Engineer: A phenylalanine on a strand of our target, an aldehyde-activating protein from Pseudomonadota, meets the CDR3 loop of a nanobody binder. Numbering is sequential along each chain.

Target: MAFDGSCHCGAVSFTVDADLPTEAVSCNCSICRRNGALLAFFPATAFTLKGGDKLSTYTFNSHKIKHMFCQTCGVEPFAMANAPDGTEMRAINLRAVPASDLDALTLKHFDGASK

Starting binder: QVQLVESGGGLVQAGGSLRLSCAVSGRISRSDPMGWFRQAPGKEREFVATIIWKYDLELYADSVKGRFTISRDTAKNMVFLQMNSLKIEDTALYYCAVLKSSNLLFLFDPEEYNYWGQGTQVTVSS

Predicted structure:
């Protein structure tokens, strides 16, 4: 199974080779509290991107997480991070996934502010 | 329901090898992470290795990387942990576990895994 997502204007889109998640991370860190991202994590090998040249990258703090924003509409469709063993991961913002029923997600609250 | 039974533990000299097996009953998919965790006396349960067959992905704790290999035999519904170059600090009760989630958040966190075996003891002597 696979699911699709995009920024608002459509310049950046992606496909994830996975079932649509029913759980998401709600992080309280400074950027996530501002943009309200609801994150689900997948390996980079499951992720296919179109319009990558239309993204801006933002990092802060330890600069290990790359927050990817559409240059045109400002939406963050995903972020890039590594698992502790170095495996490349993509944090998908489920708000950018039209098929996701956001009100039905089970939220796991992550205390990113204390990190 | 998924049930897990570990085997293959025992006493081994440092530098030796053991192969742990986990027999799985019930349905698991190629996308379900299956992992090994361990718990030494007086310590918390810690991540050892996870395999996700769908993505051809194997993840290891730094302490075992290069020495341990996780593998899966889907036809036999089994998961294995080959442990080479064993050290005294590898002594622990080893658990097999399954994560039933499409969201791979906290693969290293034992609290997120849904099904657990009862464990098999590995003791490494000098």
């Amino acid at each position: 199974m696979a699911f699709d997502g995009s920024c608002h204007c459509g310049a950046v889109s992606f496909t994830v080779d996975a079932d649509l998640p029913t759980e998401a991370v709600s992080c309280n860190c400074s950027i996530c509290r501002r943009n309200g991202a609801l994150l689900a994590f997948f390996p980079a090998t499951a992720f296919t991107l179109k319009g990558g040249d239309k993204l801006s990258t933002y990092t802060f703090n330890s600069h290990k997480i790359k927050h990817m924003f559409c240059q045109t509409c400002g939406v963050e469709p995903f972020a890039m991070a590594n698992a502790p063993d170095g495996t490349e991961m993509r944090a998908i913002n489920l708000r950018a996934v039209p098929a996701s029923d956001l009100d039905a997600l089970t939220l796991k609250h992550f205390d990113g502010a204390s990190k | 329901q998924v049930q897990l039974v570990e085997s293959g533990g025992g006493l081994v000299q440092a530098g030796g090898s053991l192969r742990l097996s986990c027999a799985v009953s019930g349905r698991i998919s190629r996308s379900d992470p299956m992992g090994w965790f361990r718990q030494a006396p007086g310590k918390e349960r810690e991540f050892v290795a996870t395999i996700i067959w769908k993505y051809d992905l194997e993840l290891y704790a730094d302490s075992v990387k290069g020495r341990f290999t996780i593998s899966r035999d889907t036809a036999k519904n089994m998961v294995f942990l080959q442990m080479n170059s064993l050290k005294i600090e590898d002594t622990a009760l080893y658990y097999c576990a399954v994560l039933k989630s499409s969201n791979l958040l906290f693969l290293f966190d034992p609290e997120e895994y849904n099904y657990w075996g009862q464990g098999t003891q590995v003791t490494v002597s000098s």

Analyst: That is target F41. Every structure and binding effect here is a computed prediction, not a measurement. Each design makes swaps in the parent sequence, the best binder so far.

Engineer: Binder K54 salt-bridges target D17, Y55 bonds to D17's backbone and touches P43 and A46, and E58 grazes D85. What happens to affinity with K54R, Y55F and E58P?

Analyst: Predicted affinity falls, so the parent stays. No reliable pose emerges to show which swap is responsible.

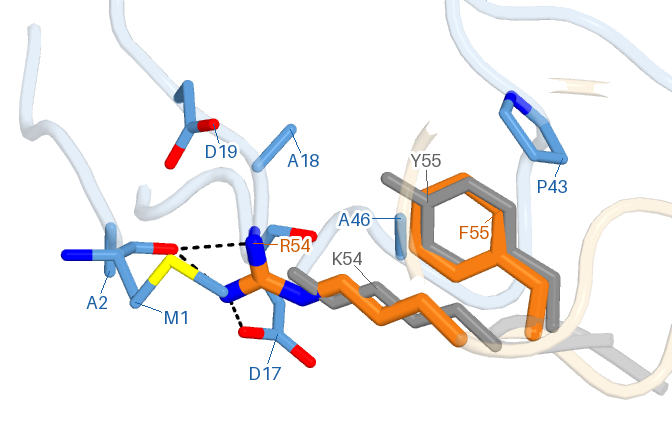
Y55F and K54R near target D17, P43 and A46, with old side chains gray, new ones orange and target residues blue. Only one of the repeated predictions is pictured each time, with dashes for its possible hydrogen bonds; some don't hold up in repeat predictions, and the text doesn't count them.

Engineer: L105 rests on target V25 and F41. How does L105I look for binding?

Analyst: Promising: predicted binding improves, and the swap is kept. Isoleucine touches the same residues, so its different branching may simply fit better.

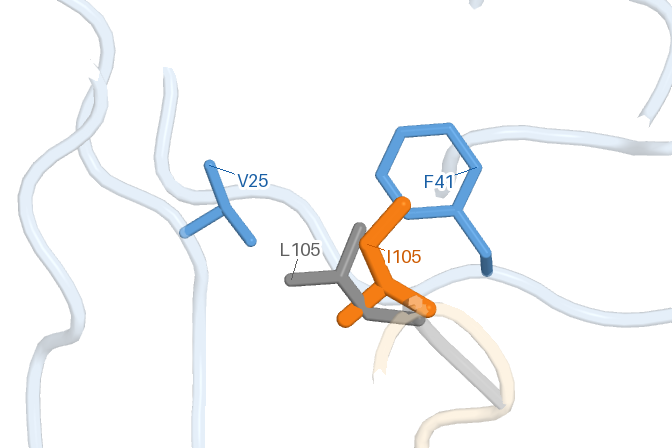
L105I beside target V25 and F41.

Engineer: Y55 bonds to the target backbone at D17, S102 at D19, and L104 at F41. Could Y55F, S102T and L104N boost binding?

Analyst: No, they likely reduce it sharply, and are dropped. Without a dependable pose, the cause stays open.

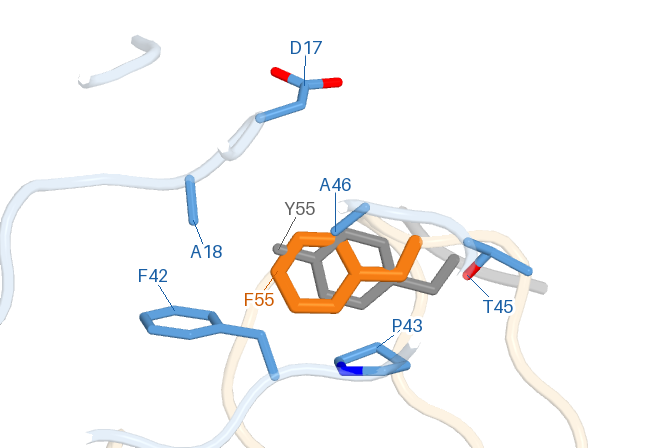
Y55F near target D17, P43 and A46.

Engineer: Binder F108 lies against target P84. Is F108M deleterious?

Analyst: Yes, severely so in the prediction, and F108 stays. The variant cannot be placed reliably, and the old contact alone doesn't explain such a loss.

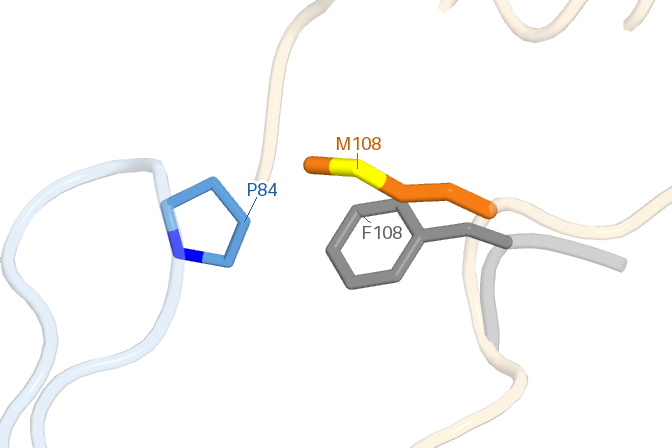
F108M beside target P84.

Engineer: N103 hydrogen-bonds to the target backbone at E23, L39 and F41. Would N103L improve our hit?

Analyst: No, a predicted setback, so the parent stands. Leucine reaches target E23, A24, V25 and K108, but its side chain cannot hydrogen-bond, and binder L104 loses its backbone bond to F41. Those losses may outweigh the packing.

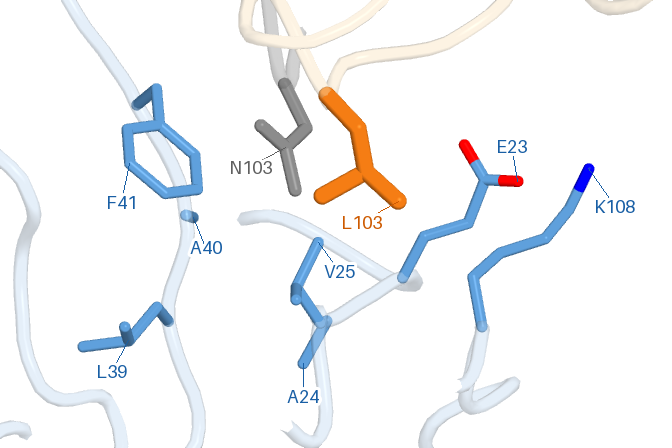
N103L among target E23, V25, L39 and F41.

Engineer: K54 pairs with target D17, L57 touches P43 and T87, and N103 has those backbone bonds. What happens with K54R, L57W and N103L?

Analyst: Predicted affinity rises, making this the parent sequence. R54 bridges target D17 and D19. W57 adds packing on M89 and hydrogen bonds to D85 and T87, while L103 again lies along E23 to V25. Since N103L alone hurts, the CDR2 swaps probably supply the gain.

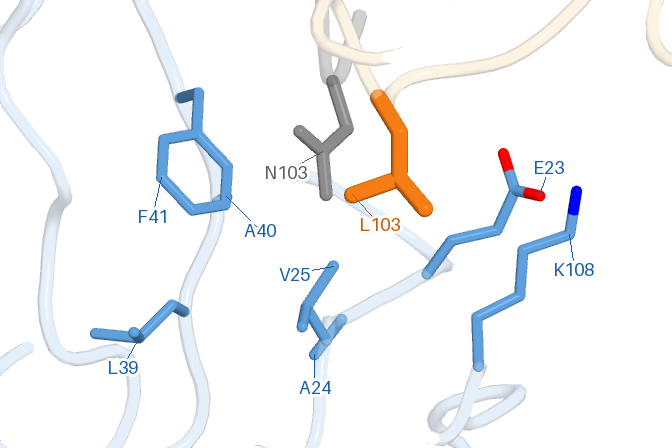
N103L near target E23, A24, V25 and K108.

Engineer: K100 has no steady partner, S102 contacts target P21 to E23, and L104 now only brushes F41 and its surroundings. How do K100A, S102T and L104N look?

Analyst: Poor; modelled binding deteriorates greatly, and none is kept. T102 bonds to target E23 and N104 to F41, but the pose shifts and CDR2 loses contacts with D17, which may contribute.

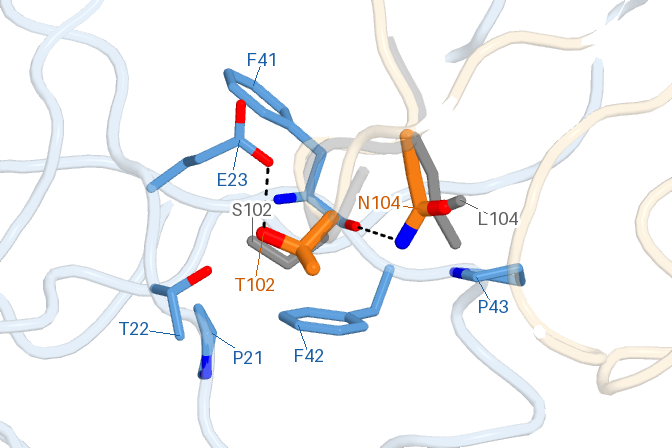
S102T and L104N near target E23 and F41.

Engineer: W57 bonds to target D85 and T87, L59 touches D85, and S101 bonds to E23. Could W57H, L59N and S101K strengthen binding?

Analyst: No, they likely weaken it greatly, so the parent remains. There is no trustworthy pose, though shrinking the tryptophan plausibly costs packing.

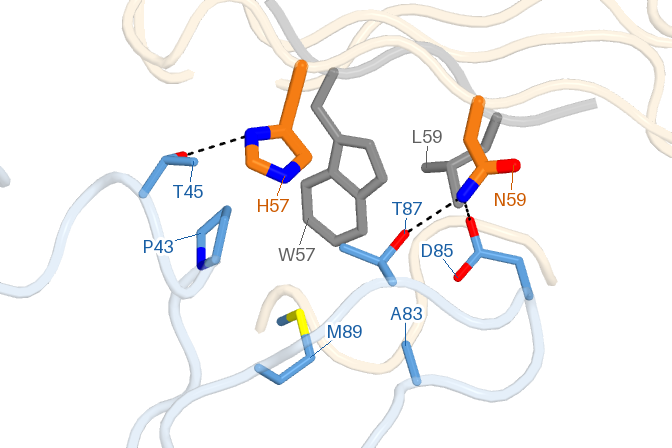
W57H and L59N near target P43, D85 and T87.

Engineer: L104 skims target F41, and binder F108 rests on P84. Are L104N and F108Q deleterious?

Analyst: No, they are predicted to be advantageous, and both carry forward. N104 lies against target F41 and bonds to its backbone, while Q108 hardly reaches P84. Binder L103 gains a backbone bond to F41, and F106 meets target F110. CDR3 may be better seated, despite CDR2 losing some contact with D17.

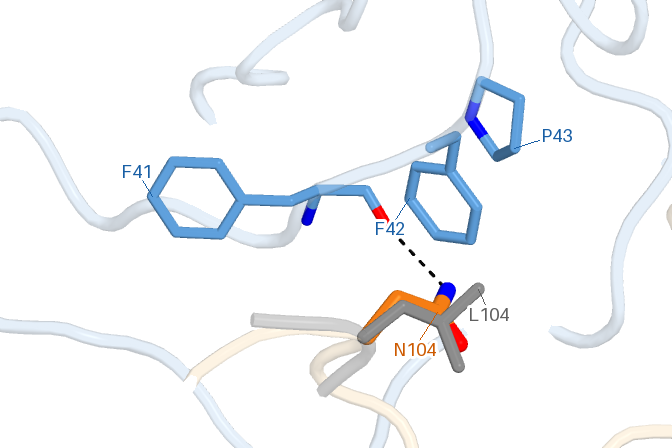
L104N beside target F41, F42 and P43.

Engineer: R54 bridges target D17 and D19, S102 bonds to E23, and L103 contacts E23 to V25 and F41. Would R54S, S102T and L103V improve our hit?

Analyst: No, a large predicted setback, and we keep the parent. No clear pose forms; lost charge pairing and shorter reach at 103 are possible causes.

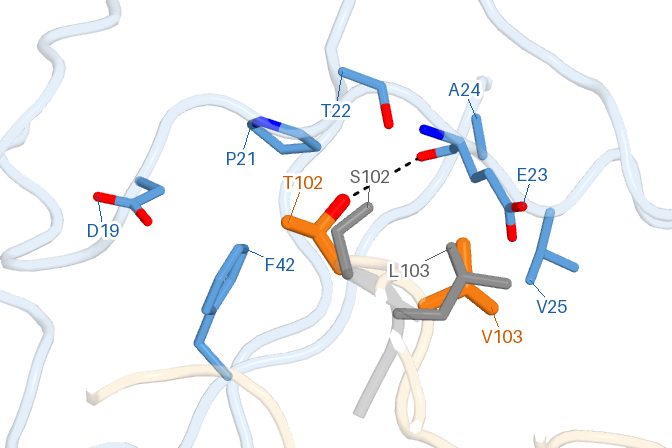
L103V and S102T near target E23, A24 and V25.

Engineer: S102 sits against target P21, T22 and E23. What happens to affinity with S102K?

Analyst: Computed affinity falls steeply, so serine stays. The pose is uncertain, but lysine may be too long to fit so near the target backbone.

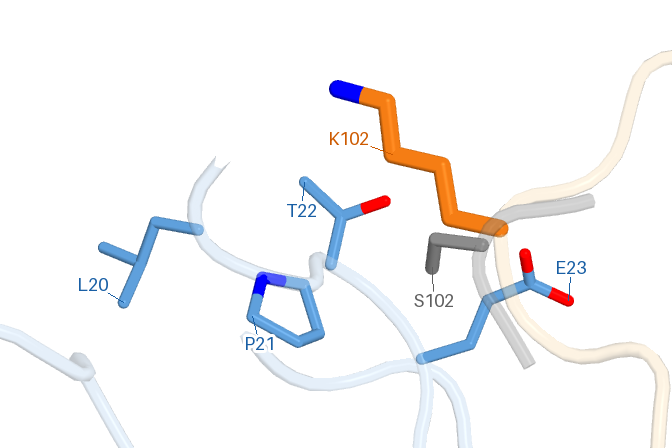
S102K laid onto the parent's pose, near target P21, T22 and E23.

Engineer: R54 pairs with target D17 and D19, and W57 covers P43, A83, T87 and M89. How do R54K and W57L look?

Analyst: Poor; predicted binding deteriorates badly, and the reversions are discarded. No firm pose results. Lysine keeps the charge, so I suspect the missing tryptophan, though this design doesn't isolate it.

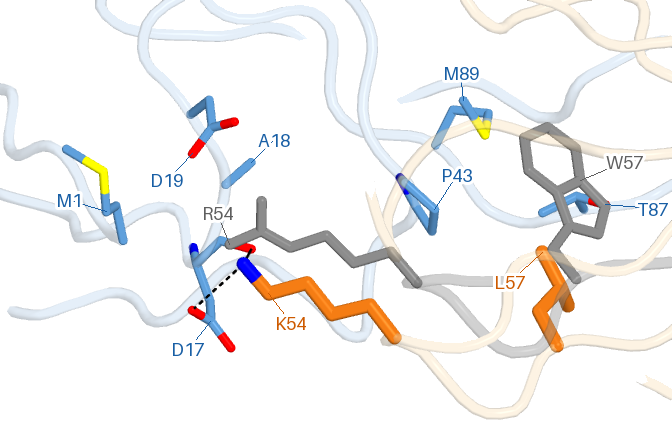
R54K and W57L near target D17, D19, P43 and T87.

Engineer: R54 has those salt bridges, Y55 touches target P43 and A46, and I105 touches F41. Could R54V, Y55V and I105A boost binding?

Analyst: No, they likely cut it drastically, leaving the parent in place. The binder finds no settled position, perhaps because charge and packing are removed together.

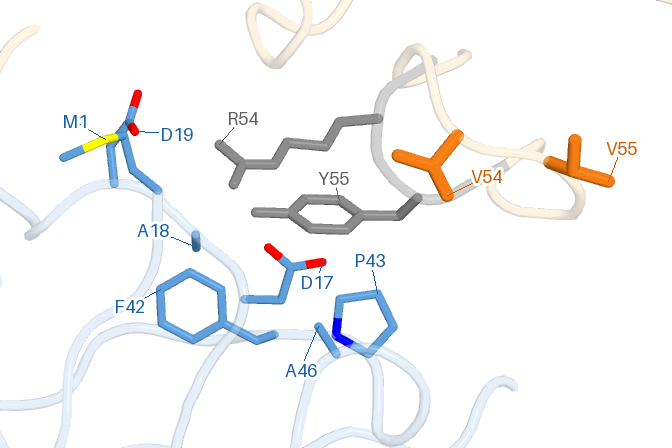
R54V and Y55V laid onto the parent's pose, near target D17, P43 and A46.

Engineer: W57 spans target P43, A83 and M89 and bonds to D85 and T87. Is W57S deleterious?

Analyst: Yes, strongly, by prediction, so W57 stays. No pose is convincing, but serine is presumably too small to cover that surface.

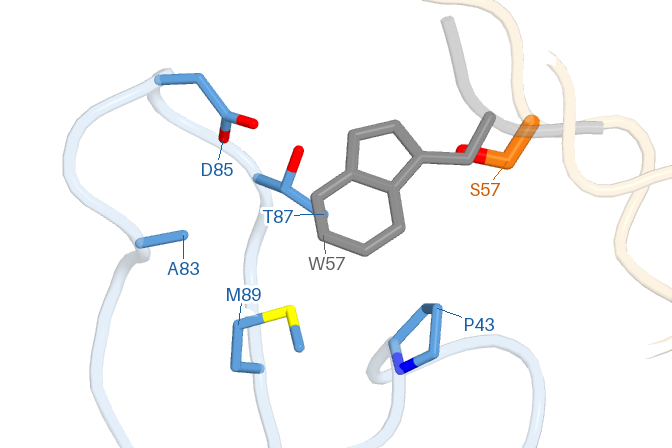
W57S among target P43, A83, D85, T87 and M89.

Engineer: L59 touches target D85, L103 lies along E23 to V25, and F106 meets target K108 and F110. Would L59A, L103V and F106L improve our hit?

Analyst: No, a major computed setback, and none is retained. All three trim hydrophobic side chains, which may cost packing, but there is no reliable pose to check.

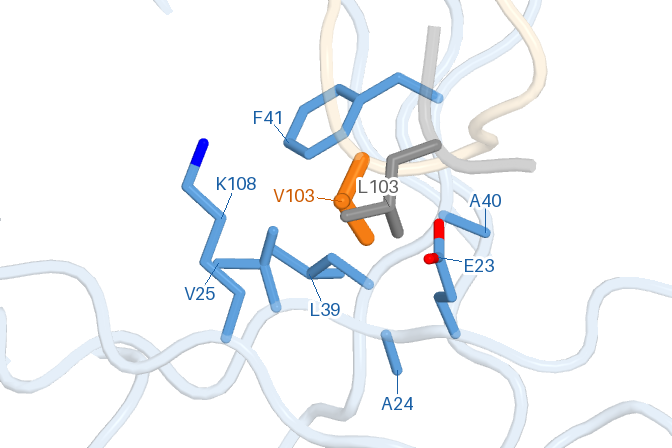
L103V near target E23, V25, A40 and F41.

Engineer: D32 in CDR1 has no steady contact, Y55 touches target P43 and A46, and L59 touches D85. What happens with D32Y, Y55F and L59I?

Analyst: Predicted affinity rises, giving a new parent sequence. F55 adds target A18 and F42, I59 keeps D85, and Y32 makes no lasting contact. R54 loses D19 but engages D17 more closely. Without its hydroxyl, the ring at 55 may settle better, though credit cannot be assigned.

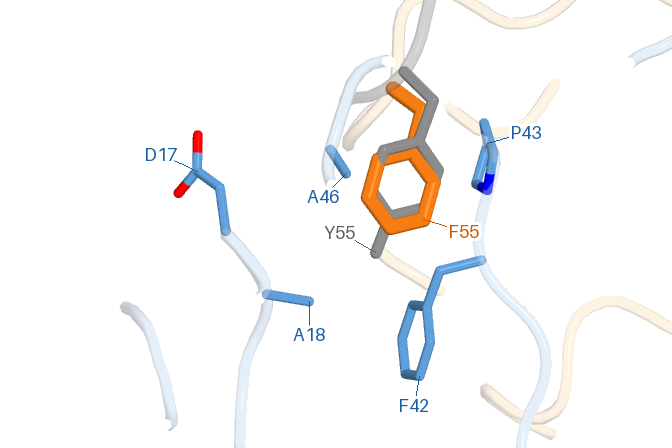
Y55F among target A18, F42, P43 and A46.

Engineer: W57 still bonds to target D85 and T87. How does W57F look?

Analyst: Poor; modelled binding deteriorates sharply, and tryptophan stays. Phenylalanine keeps the packing on target P43, T87 and M89 but loses both hydrogen bonds, suggesting that the indole NH matters.

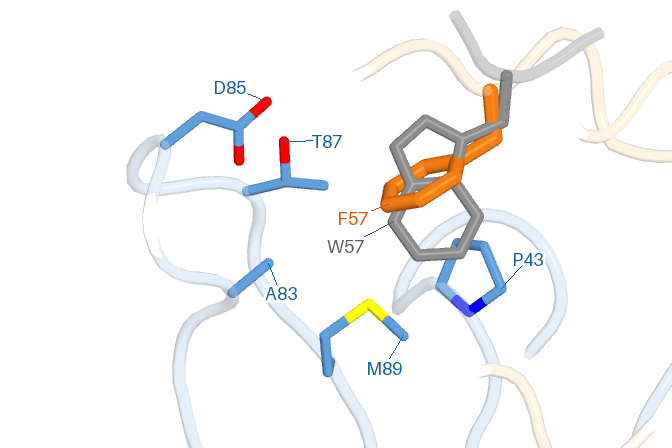
W57F near target P43, D85, T87 and M89.

Engineer: W53 has no steady partner, I59 touches target D85, and S102's backbone bonds to E23. Could W53E, I59M and S102T boost binding?

Analyst: Yes, they likely do, and all are kept. T102 adds a side-chain bond to target E23, M59 keeps D85, and E53 has no stable contact. W57 also regains A83. The added contacts may help, but S102T also appears in losing designs, so context probably matters.

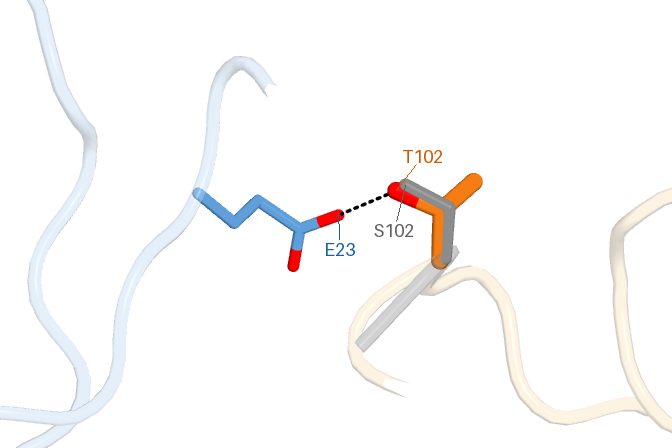
S102T beside target E23.

Engineer: Which design is best overall?

Analyst: That last one, with a confidently modelled interface and far better predicted binding than the start: QVQLVESGGGLVQAGGSLRLSCAVSGRISRSYPMGWFRQAPGKEREFVATIIERFDWEMYADSVKGRFTISRDTAKNMVFLQMNSLKIEDTALYYCAVLKSTLNIFLQDPEEYNYWGQGTQVTVSS

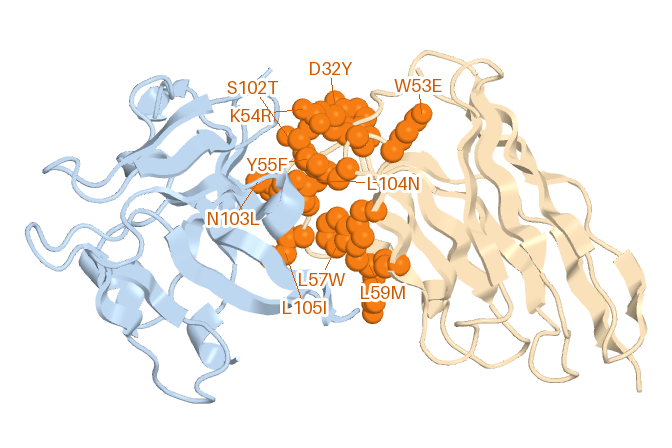
The final complex, with the target pale blue, the binder pale orange and side chains changed from the start as orange spheres.

Engineer: What does this target want from a binder?

Analyst: In CDR2, the predictions most clearly favor tryptophan at 57, combining broad packing with hydrogen bonds to target D85 and T87. They also favor a positive residue at 54 facing D17, an aromatic at 55 against P43 and A46, and a sizeable hydrophobic residue at 59.

In CDR3, they favor a small hydroxyl side chain at 102 beside target E23, then leucine, asparagine and isoleucine at 103 to 105 around F41. Binder F106 covers target F110, and E112 pairs with target K108. Many of these choices succeed only in combinations: leucine at 103 loses alone, and at binder 108 methionine alone loses while glutamine wins alongside L104N. The predictions argue against replacing W57, putting lysine at 102, or shrinking several contact side chains together.